# Side-chain substitutions in a minibinder against RhpA

The target was the DEAD-box ATP-dependent RNA helicase RhpA from Bacteroidota.

Target sequence: MTFKELGLNDALMKAIEDLGFENPTPIQLQTIPLLTGKQTDVVALAQTGTGKTAAFGLPILNTIDTTSRDTQALVLAPTRELCVQISNDIKKYAKYMKGLSVATVYGGASIVNQMRDIKQGTQIIVATPGRLVDLIERRAVKLQTIKTVVLDEADEMLNMGFKDSLDVILEQTPEGKSTWLFSATMPREVERISKNYMSNPVEVSSRKT

Starting binder: MSRSERAYRRYVRAHARAYRRYWALRLFLKRLSRRGILSDDEYFRLLDRALEAYDRAIARIDRRYERAR

In silico complex, binder last:
């Protein structure tokens, strides 16, 4: 199965072609059709370096309304470096999508600048959990319009000490959103997130099928 | 365990310690604000100082890891 068969719109397919992507990875094959279909929660057990950003980034972009300035998707990741990488990859996929804005939010950089970026309106926020809680505390971000939340490297976010901040964030998101959880492992605390914040999630693994 | 794996584990632990310290201080300041001991302005000023200290700690941790990897 090629990317052409996964139900992505023309703008995304053009960007995929420019990037030289021909064959989806196993995780992309299992998740992209699922995530572009009906609203559903997903738990994906996937190692780093398996093409996870495209697995969730392409479905997000396929559903974004670029005529709205409302935040429609939130991607949470454990580190600044991963947030920047995710943002850059999403922007590459969105090369032919006019009006798309991605805000990147993380600790160790000016919160004032990040508040300014969010205030201008952005459809996608990519964030470390701690900094996003700081923005919520300051009422600089509204999460009520979010349709999709991605927890990328959920086991690592817990290793970084973000348990409490993840709870704060997830409690601020609307009931009707989809939650997509990507993790290499499923320790008890990751399972707790699935139990508390997801509804009958479909489980996917990137092991050899 | 490889040198690279040890450096990464130190990096993760340092991040977790820095965030736990910031989170604890944030909760303490929030409690003082709810009790009326801090005004809203005092609360946000002290929270800003705590955040600046956390941001400096993360920047140091990130630089240390970049040199070690």
């Amino acid at each position: 199965m090629t990317f052409k068969e996964l139900g992505l719109n023309d703008a995304l397919m053009k960007a995929i072609e420019d990037l030289g992507f021909e064959n989806p990875t196993p995780i992309q094959l299992q998740t992209i059709p699922l995530l572009t279909g009906k609203q559903t929660d997903v738990v994906a057990l996937a190692q780093t370096g398996t093409g996870k950003t495209a697995a969730f980034g392409l479905p997000i972009l396929n559903t974004i309304d670029t005529t709205s300035r409302d935040t429609q998707a939130l991607v949470l990741a454990p580190t600044r470096e991963l947030c920047v990488q995710i943002s850059n990859d999403i922007k590459k996929y969105a090369k032919y999508m006019k009006g798309l804005s991605v805000a990147t939010v993380y600790g160790g950089a000016s919160i004032v600048n990040q508040m300014r970026d969010i205030k201008q309106g952005t459809q996608i926020i990519v964030a470390t959990p701690g900094r996003l809680v700081d923005l919520i505390e300051r009422r600089a971000v509204k999460l009520q319009t979010i349709k999709t939340v991605v927890l990328d490297e959920a086991d690592e976010m817990l290793n970084m000490g973000f348990k409490d901040s993840l709870d704060v964030i997830l409690e601020q998101t609307p009931e009707g959103k989809s939650t997509w959880l990507f993790s290499a492992t499923m320790p008890r605390e990751v399972e707790r997130i699935s139990k508390n914040y997801m509804s009958n999630p479909v489980e996917v693994s990137s092991r050899k099928t | 365990m490889s040198r690279s794996e040890r450096a990464y584990r130190r990096y993760v632990r340092a991040h977790a310690r820095a965030y736990r310290r910031y989170w604890a201080l944030r909760l303490f300041l929030k409690r003082l604000s709810r009790r009326g001991i801090l005004s809203d302005d005092e609360y946000f000023r002290l929270l800003d100082r705590a955040l600046e200290a956390y941001d400096r700690a993360i920047a140091r941790i990130d630089r240390r890891y970049e040199r070690a990897r």

All structures and outcomes reported here were computed with a structural model and, although plausible, remain untested by experiment.

## 1. Binder Glu66

Changing glutamate 66 to alanine was predicted to be neutral. In the binder's second helix, Glu66 had lain near the target's Glu81, a like charge, whereas alanine made no lasting contact. Removing this apparent repulsion brought no gain, and the starting design remained the incumbent.

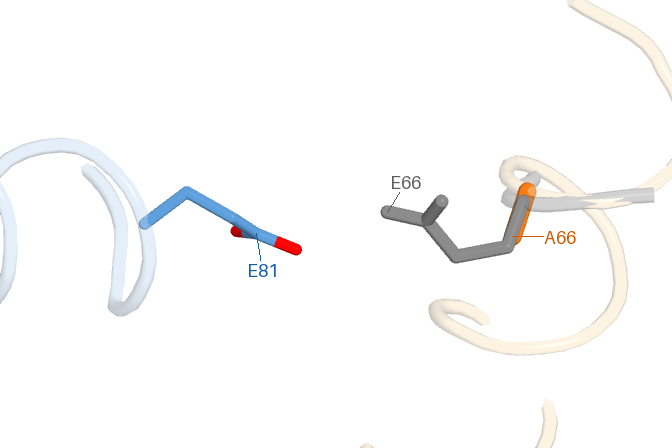
Glutamate 66 to alanine near Glu81, with the old side chain in gray, the new in orange and target residues in blue. In every panel, a dashed line is a polar contact in that particular model; the description keeps to bonds found in a majority of the models.

## 2. Binder Tyr19 and Leu47

Predicted binding was weaker with tyrosine 19 to serine and leucine 47 to isoleucine. The first-helix tyrosine had rested against the target's Gly130, Gly161 and Phe162; serine kept only Gly161, adding a hydrogen bond to the Met160 backbone. Position 47 remained peripheral. Lost aromatic packing was a plausible cause, although the substitutions were not separated.

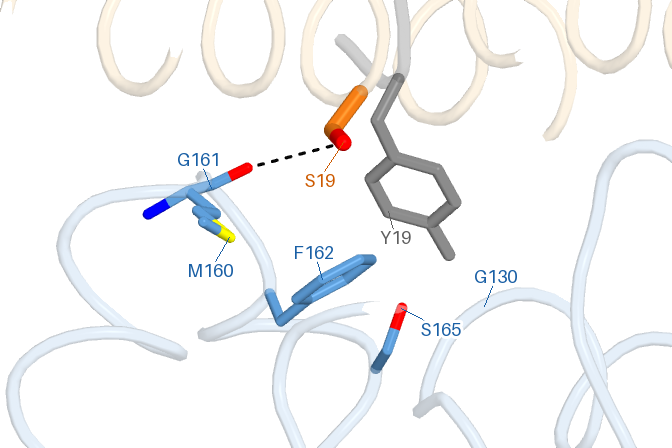
Tyrosine 19 to serine, with target residues Gly130, Met160, Gly161 and Phe162.

## 3. Binder Asp55

Aspartate 55 to threonine came out behind in the prediction. From the second helix, aspartate had formed a salt bridge with the target's Arg131 and a hydrogen bond to the Gly108 backbone. Uncharged threonine still touched Gly108 but lost both bonds, suggesting that the carboxylate mattered.

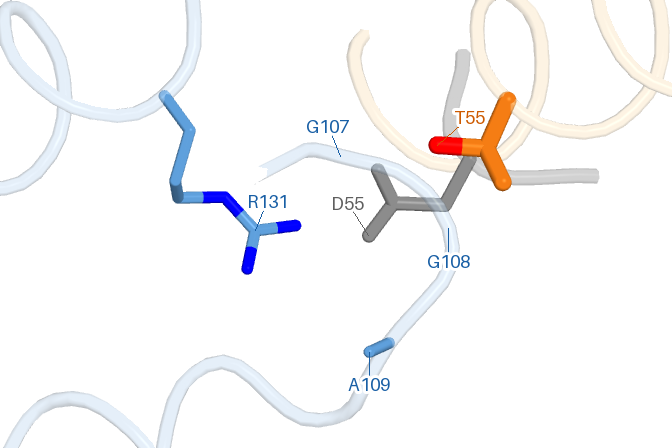
Aspartate 55 to threonine, with target residues Gly108 and Arg131.

## 4. Binder Arg26

Arginine 26 to proline was predicted to be deleterious. The salt bridge to the target's Glu137 disappeared and the binder shifted, losing contacts from its Tyr8, Tyr11 and Val12. Proline, which lacks a backbone amide hydrogen, may also have distorted the first helix.

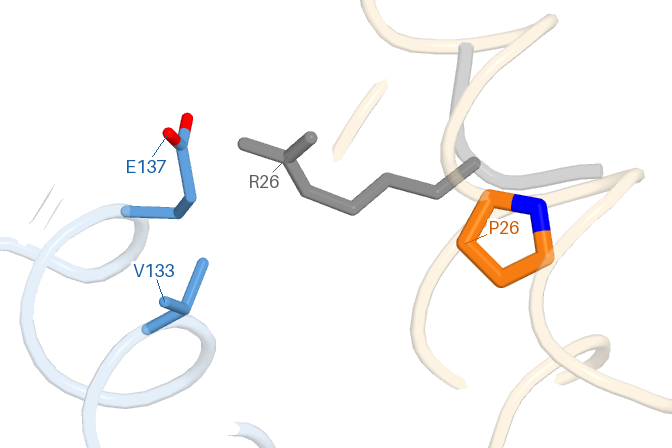
Arginine 26 to proline, with target residues Val133 and Glu137.

## 5. Binder Tyr19 and Asp55

Combining tyrosine 19 to isoleucine with aspartate 55 to lysine greatly reduced predicted binding. The model could not place this mutant reliably, so its contacts were unknown. Removing the ring from the target's Gly130 and Phe162, or bringing a positive charge toward its Arg131, could each have contributed.

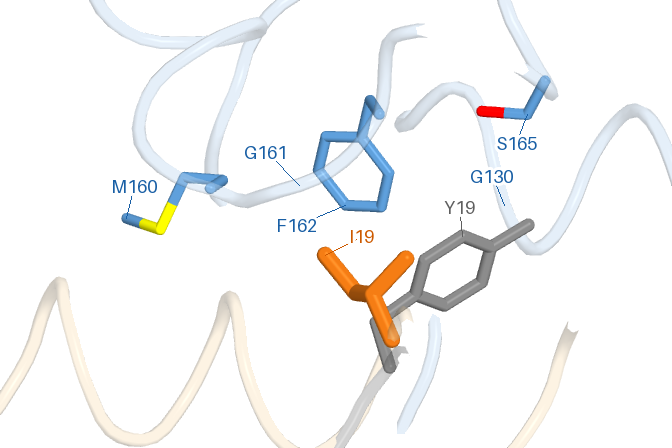
Tyrosine 19 to isoleucine, overlaid on the earlier design's pose, with target residues Gly130, Gly161 and Phe162.

## 6. Binder Trp23 and Leu47

The mutant carrying tryptophan 23 to asparagine and leucine 47 to phenylalanine fell behind in the prediction. Tryptophan had covered the target's Val133, Asp164 and Ser165, while the small, polar asparagine held no contact. Phe47 reached the target's Asp134, but the binder's Tyr43 lost its hydrogen bond to Glu137. Either substitution could have been responsible.

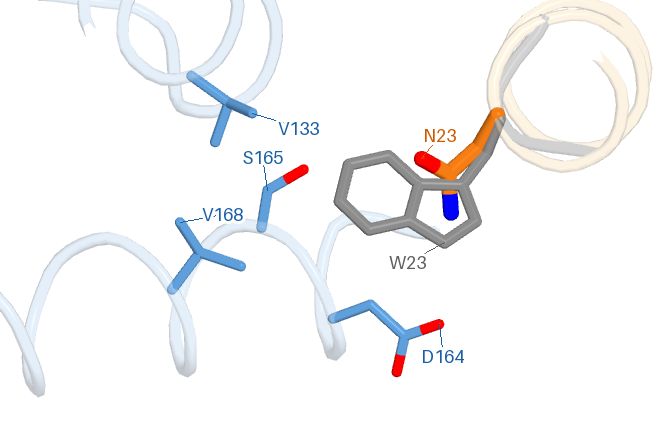
Tryptophan 23 to asparagine, with target residues Val133, Asp164 and Ser165.

## 7. Binder Tyr22

With tyrosine 22 to asparagine, predicted binding was reduced. The first-helix tyrosine had both lain against the target's Asp134 and hydrogen-bonded to it; asparagine, probably too short, did neither. The binder's Arg26 also switched from Glu137 to Asp134.

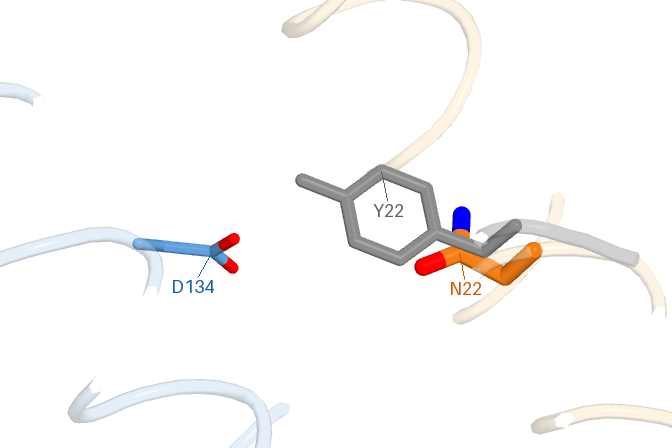
Tyrosine 22 to asparagine, with target residue Asp134.

## 8. Binder Tyr11 and Ala16

Tyrosine 11 to tryptophan, together with alanine 16 to serine, left predicted binding essentially unchanged. Both first-helix positions still touched the target's Met160, whose flexible side chain may accommodate different neighbors. The salt bridge from the binder's Asp55 to Arg131 was lost without evident net cost. Neither substitution was kept.

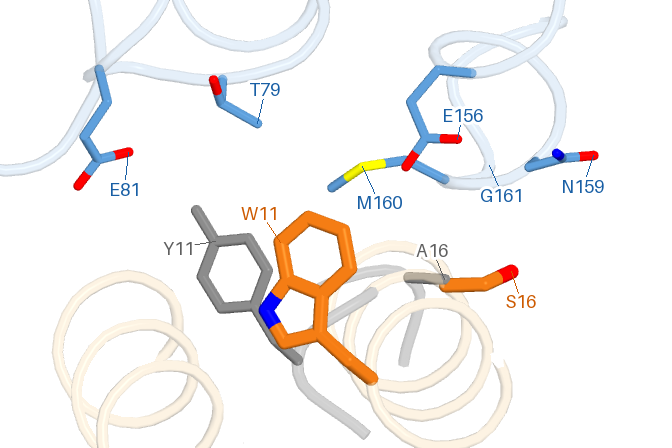
Tyrosine 11 to tryptophan and alanine 16 to serine, with target residues including Asn159 and Met160.

## 9. Binder Arg26

Predicted binding was much stronger with arginine 26 to lysine. Arginine had paired with the target's Glu137 alone, whereas lysine bridged both Asp134 and Glu137. Its compact charged tip apparently fitted between these carboxylates, which lie about a helical turn apart. This mutant became the incumbent.

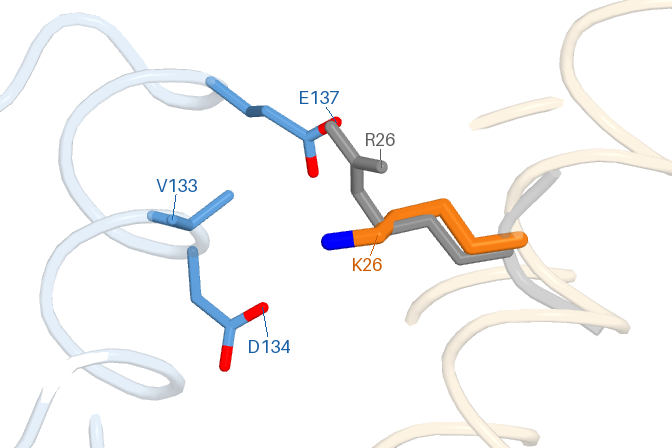
Arginine 26 to lysine, with target residues Asp134 and Glu137.

## 10. Binder Tyr8 and Asp55

Tyrosine 8 to tryptophan with aspartate 55 to glutamate was predicted to be strongly deleterious. Trp8 touched the target's Glu156 and Met160 but lacked tyrosine's hydrogen bond to Glu156. Glu55 preserved the bonds to Gly108 and Arg131, although the binder's Leu51 lost contact with Ile111. These modest differences did not readily explain so large a decline.

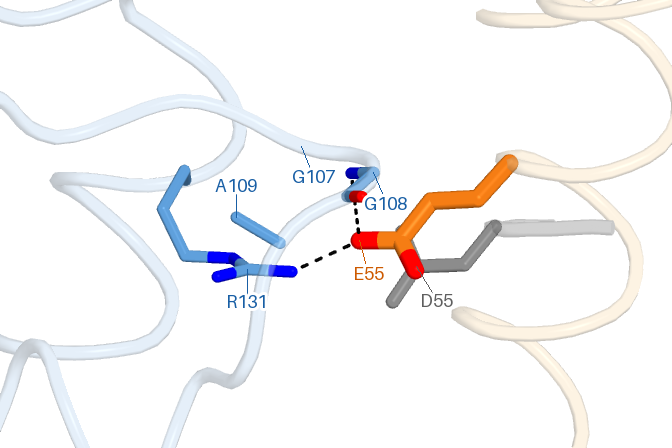
Aspartate 55 to glutamate, with target residues Gly107, Gly108 and Arg131.

## 11. Binder Tyr8 and Ala57

Paired instead with alanine 57 to valine, tyrosine 8 to tryptophan came out ahead in the prediction. Like tyrosine, Trp8 hydrogen-bonded to the target's Glu156, while position 57 stayed off the interface. The contacts did not explain the gain, but tryptophan's acceptability here cast suspicion on Glu55 in the preceding mutant. Both substitutions entered the incumbent.

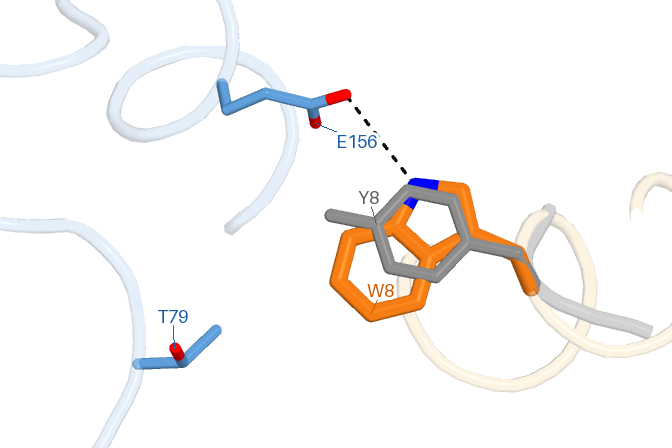
Tyrosine 8 to tryptophan, with target residues Thr79 and Glu156.

## 12. Binder Leu46 and Asp55

Leucine 46 to alanine plus aspartate 55 to glutamate made predicted binding far weaker. Neither residue at position 46 engaged the target. Glu55 again bonded to the target's Gly108 and Arg131, but no longer nestled against Gly108. A second large decline with glutamate suggested that its extra methylene fitted poorly, although it was never tested alone.

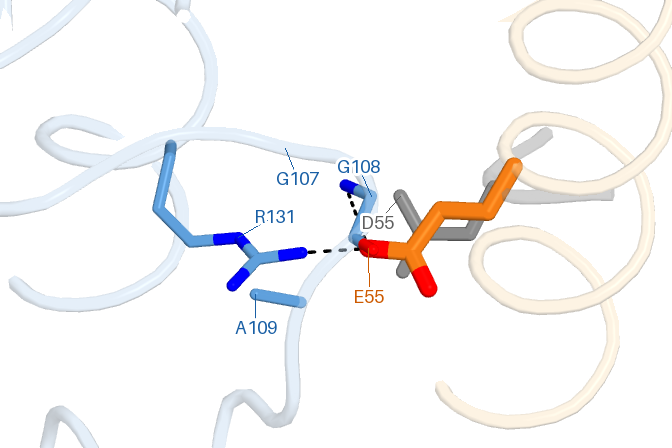
Aspartate 55 to glutamate, with target residues Gly108 and Arg131.

## 13. Binder Trp8 and Trp23

With tryptophan 8 to lysine and tryptophan 23 to phenylalanine, the mutant fell far behind in the prediction. Lys8 only grazed the target's Glu156, despite their opposite charges, and the hydrogen bond was gone. Phe23 merely brushed Asp164, where tryptophan had spanned Val133, Asp164, Ser165 and Val168. The two losses could not be weighed separately.

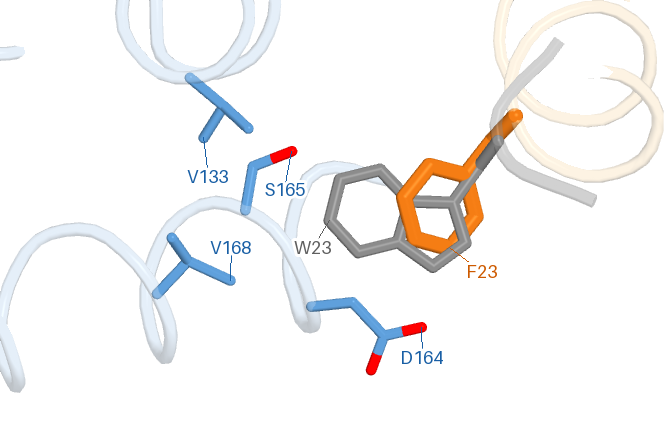
Tryptophan 23 to phenylalanine, with target residues Val133, Asp164, Ser165 and Val168.

## 14. Binder Trp23 and Phe44

Tryptophan 23 to tyrosine with phenylalanine 44 to arginine was predicted to be neutral, and the incumbent stood. Tyr23 retained only the target's Asp164, and Arg44 gave up phenylalanine's contact with Glu137. Tryptophan's broad footprint therefore seemed dispensable here, unless Arg44 compensated in a way the contacts did not reveal.

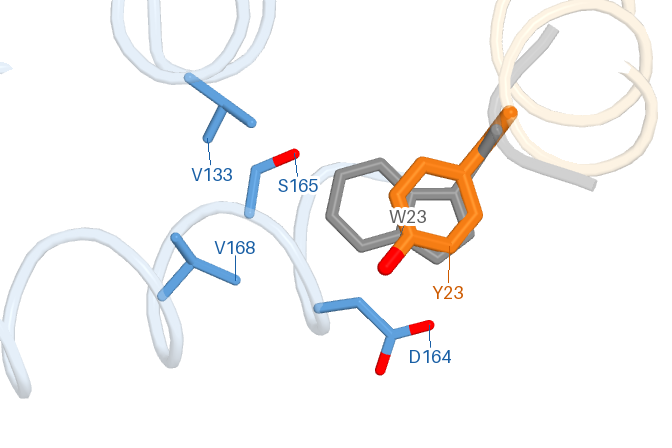
Tryptophan 23 to tyrosine, with target residues Val133, Asp164, Ser165 and Val168.

## 15. Binder Lys30 and Asp48

Predicted binding was sharply reduced by lysine 30 to glutamate with aspartate 48 to tryptophan. Glu30 replaced a salt bridge to the target's Glu137 with a like-charge encounter. Trp48 lay across Ile111, Val112 and Arg138 but forfeited the salt bridge to Arg138. The added packing apparently could not offset the disrupted charge pairs.

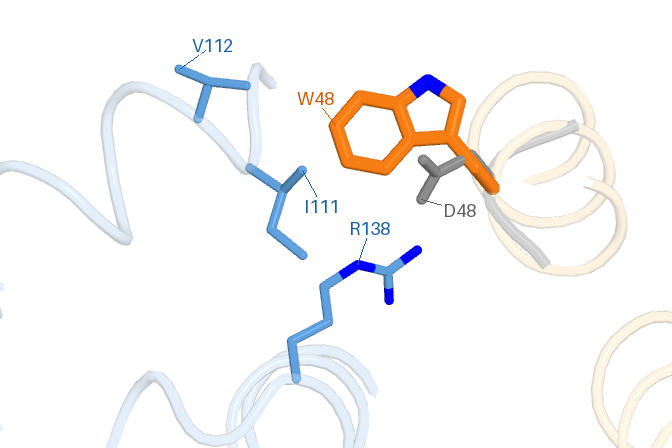
Aspartate 48 to tryptophan, with target residues Ile111, Val112 and Arg138.

## 16. Binder Asp55

Introduced into the current incumbent, aspartate 55 to threonine was predicted to be strongly deleterious. Threonine again touched the target's Gly108 without bonding to it or to Arg131. The binder's Tyr22, Leu51 and Arg69 also lost contacts, suggesting that aspartate helped seat the wider interface.

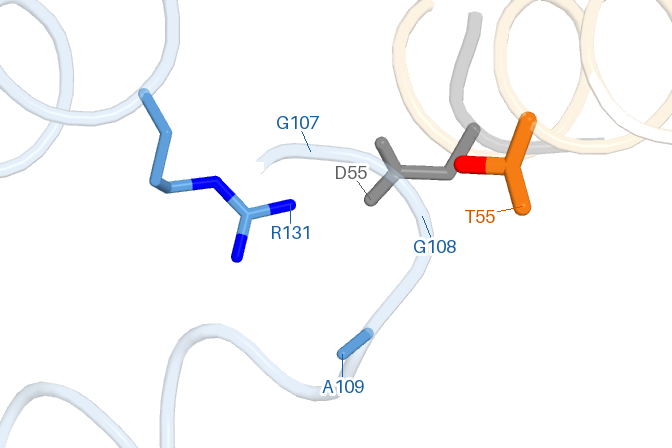
Aspartate 55 to threonine, with target residues Gly108 and Arg131.

## 17. Binder Arg13 and Arg34

Arginine 13 to proline with arginine 34 to glutamate was predicted to be beneficial. Neither first-helix position engaged the target before or after. However, the binder's Trp8 and Tyr11 gained contacts with Thr79 and Met160, respectively, and His15 hydrogen-bonded to the Met160 backbone. Altered helix geometry or reduced positive charge might have acted indirectly. Both substitutions passed into the incumbent.

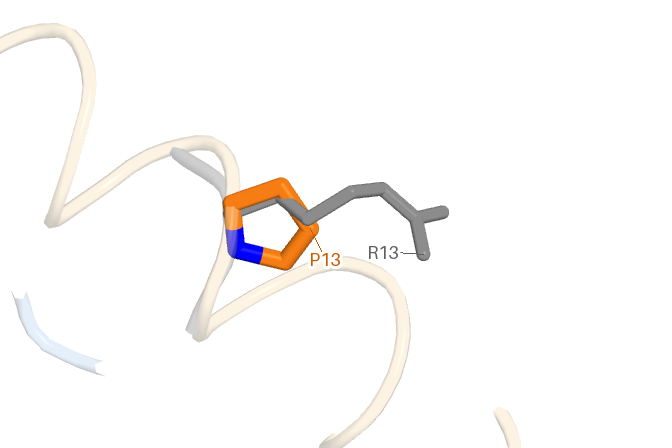
Arginine 13 to proline, with no target residue close enough to be drawn.

## 18. Binder Ser2

Serine 2 to threonine left predicted binding about the same and was not retained. Neither residue, in the binder's N-terminal loop, made a persistent target contact, so the added methyl group presumably had little to act on.

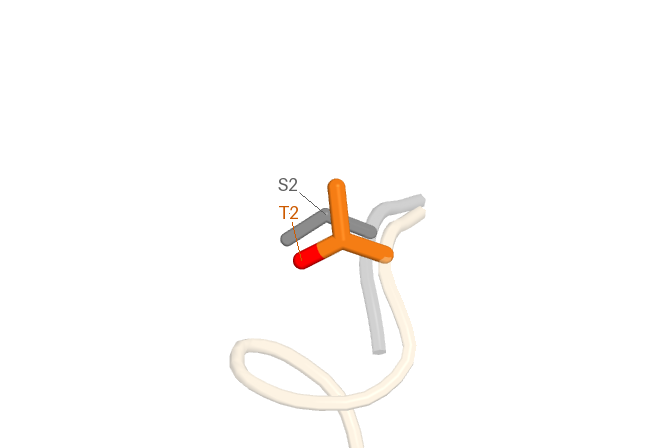
Serine 2 to threonine, with no target residue close enough to be drawn.

## The final design and the target's preferences

The best design was mutant 17, with a confidently modelled interface and far stronger predicted binding than the starting binder. It carried tyrosine 8 to tryptophan, arginine 13 to proline, arginine 26 to lysine, arginine 34 to glutamate and alanine 57 to valine.

Final binder: MSRSERAWRRYVPAHARAYRRYWALKLFLKRLSERGILSDDEYFRLLDRALEAYDRVIARIDRRYERAR

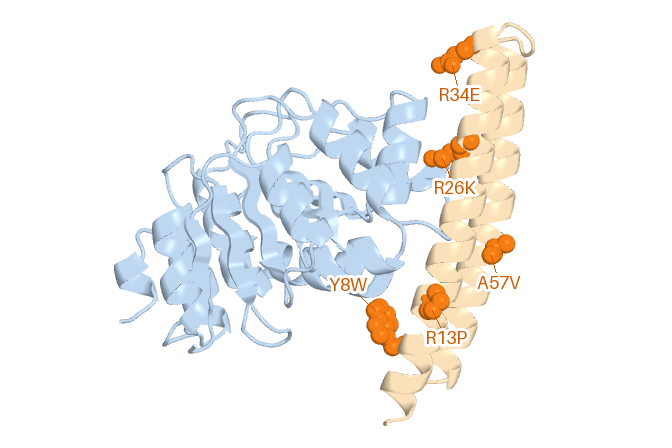
The final complex, with the target in pale blue, the binder in pale orange and side chains differing from the start as orange spheres.

The predictions most clearly favored lysine at binder position 26, bridging the target's Asp134 and Glu137, and aspartate at 55, meeting Arg131 and the Gly108 backbone. Every mutant that replaced Asp55 fell behind, even when its charge was preserved. Binder Tyr22 was also preferred over asparagine against Asp134.

Less directly, paired substitutions favored aromatic side chains along the binder's first helix: tryptophan or tyrosine at 8 beside the target's Glu156, tyrosine at 19 over Gly130 and Phe162, and tryptophan or perhaps tyrosine at 23 near Asp164. Binder residues 11, 12, 15 and 16 surrounded the target's Met160, with some latitude at 11 and 16.

The predictions argued against trading these rings for small polar groups, placing proline at 26, or jointly disrupting the charges of binder Lys30 and Asp48, which complemented the target's Glu137 and Arg138.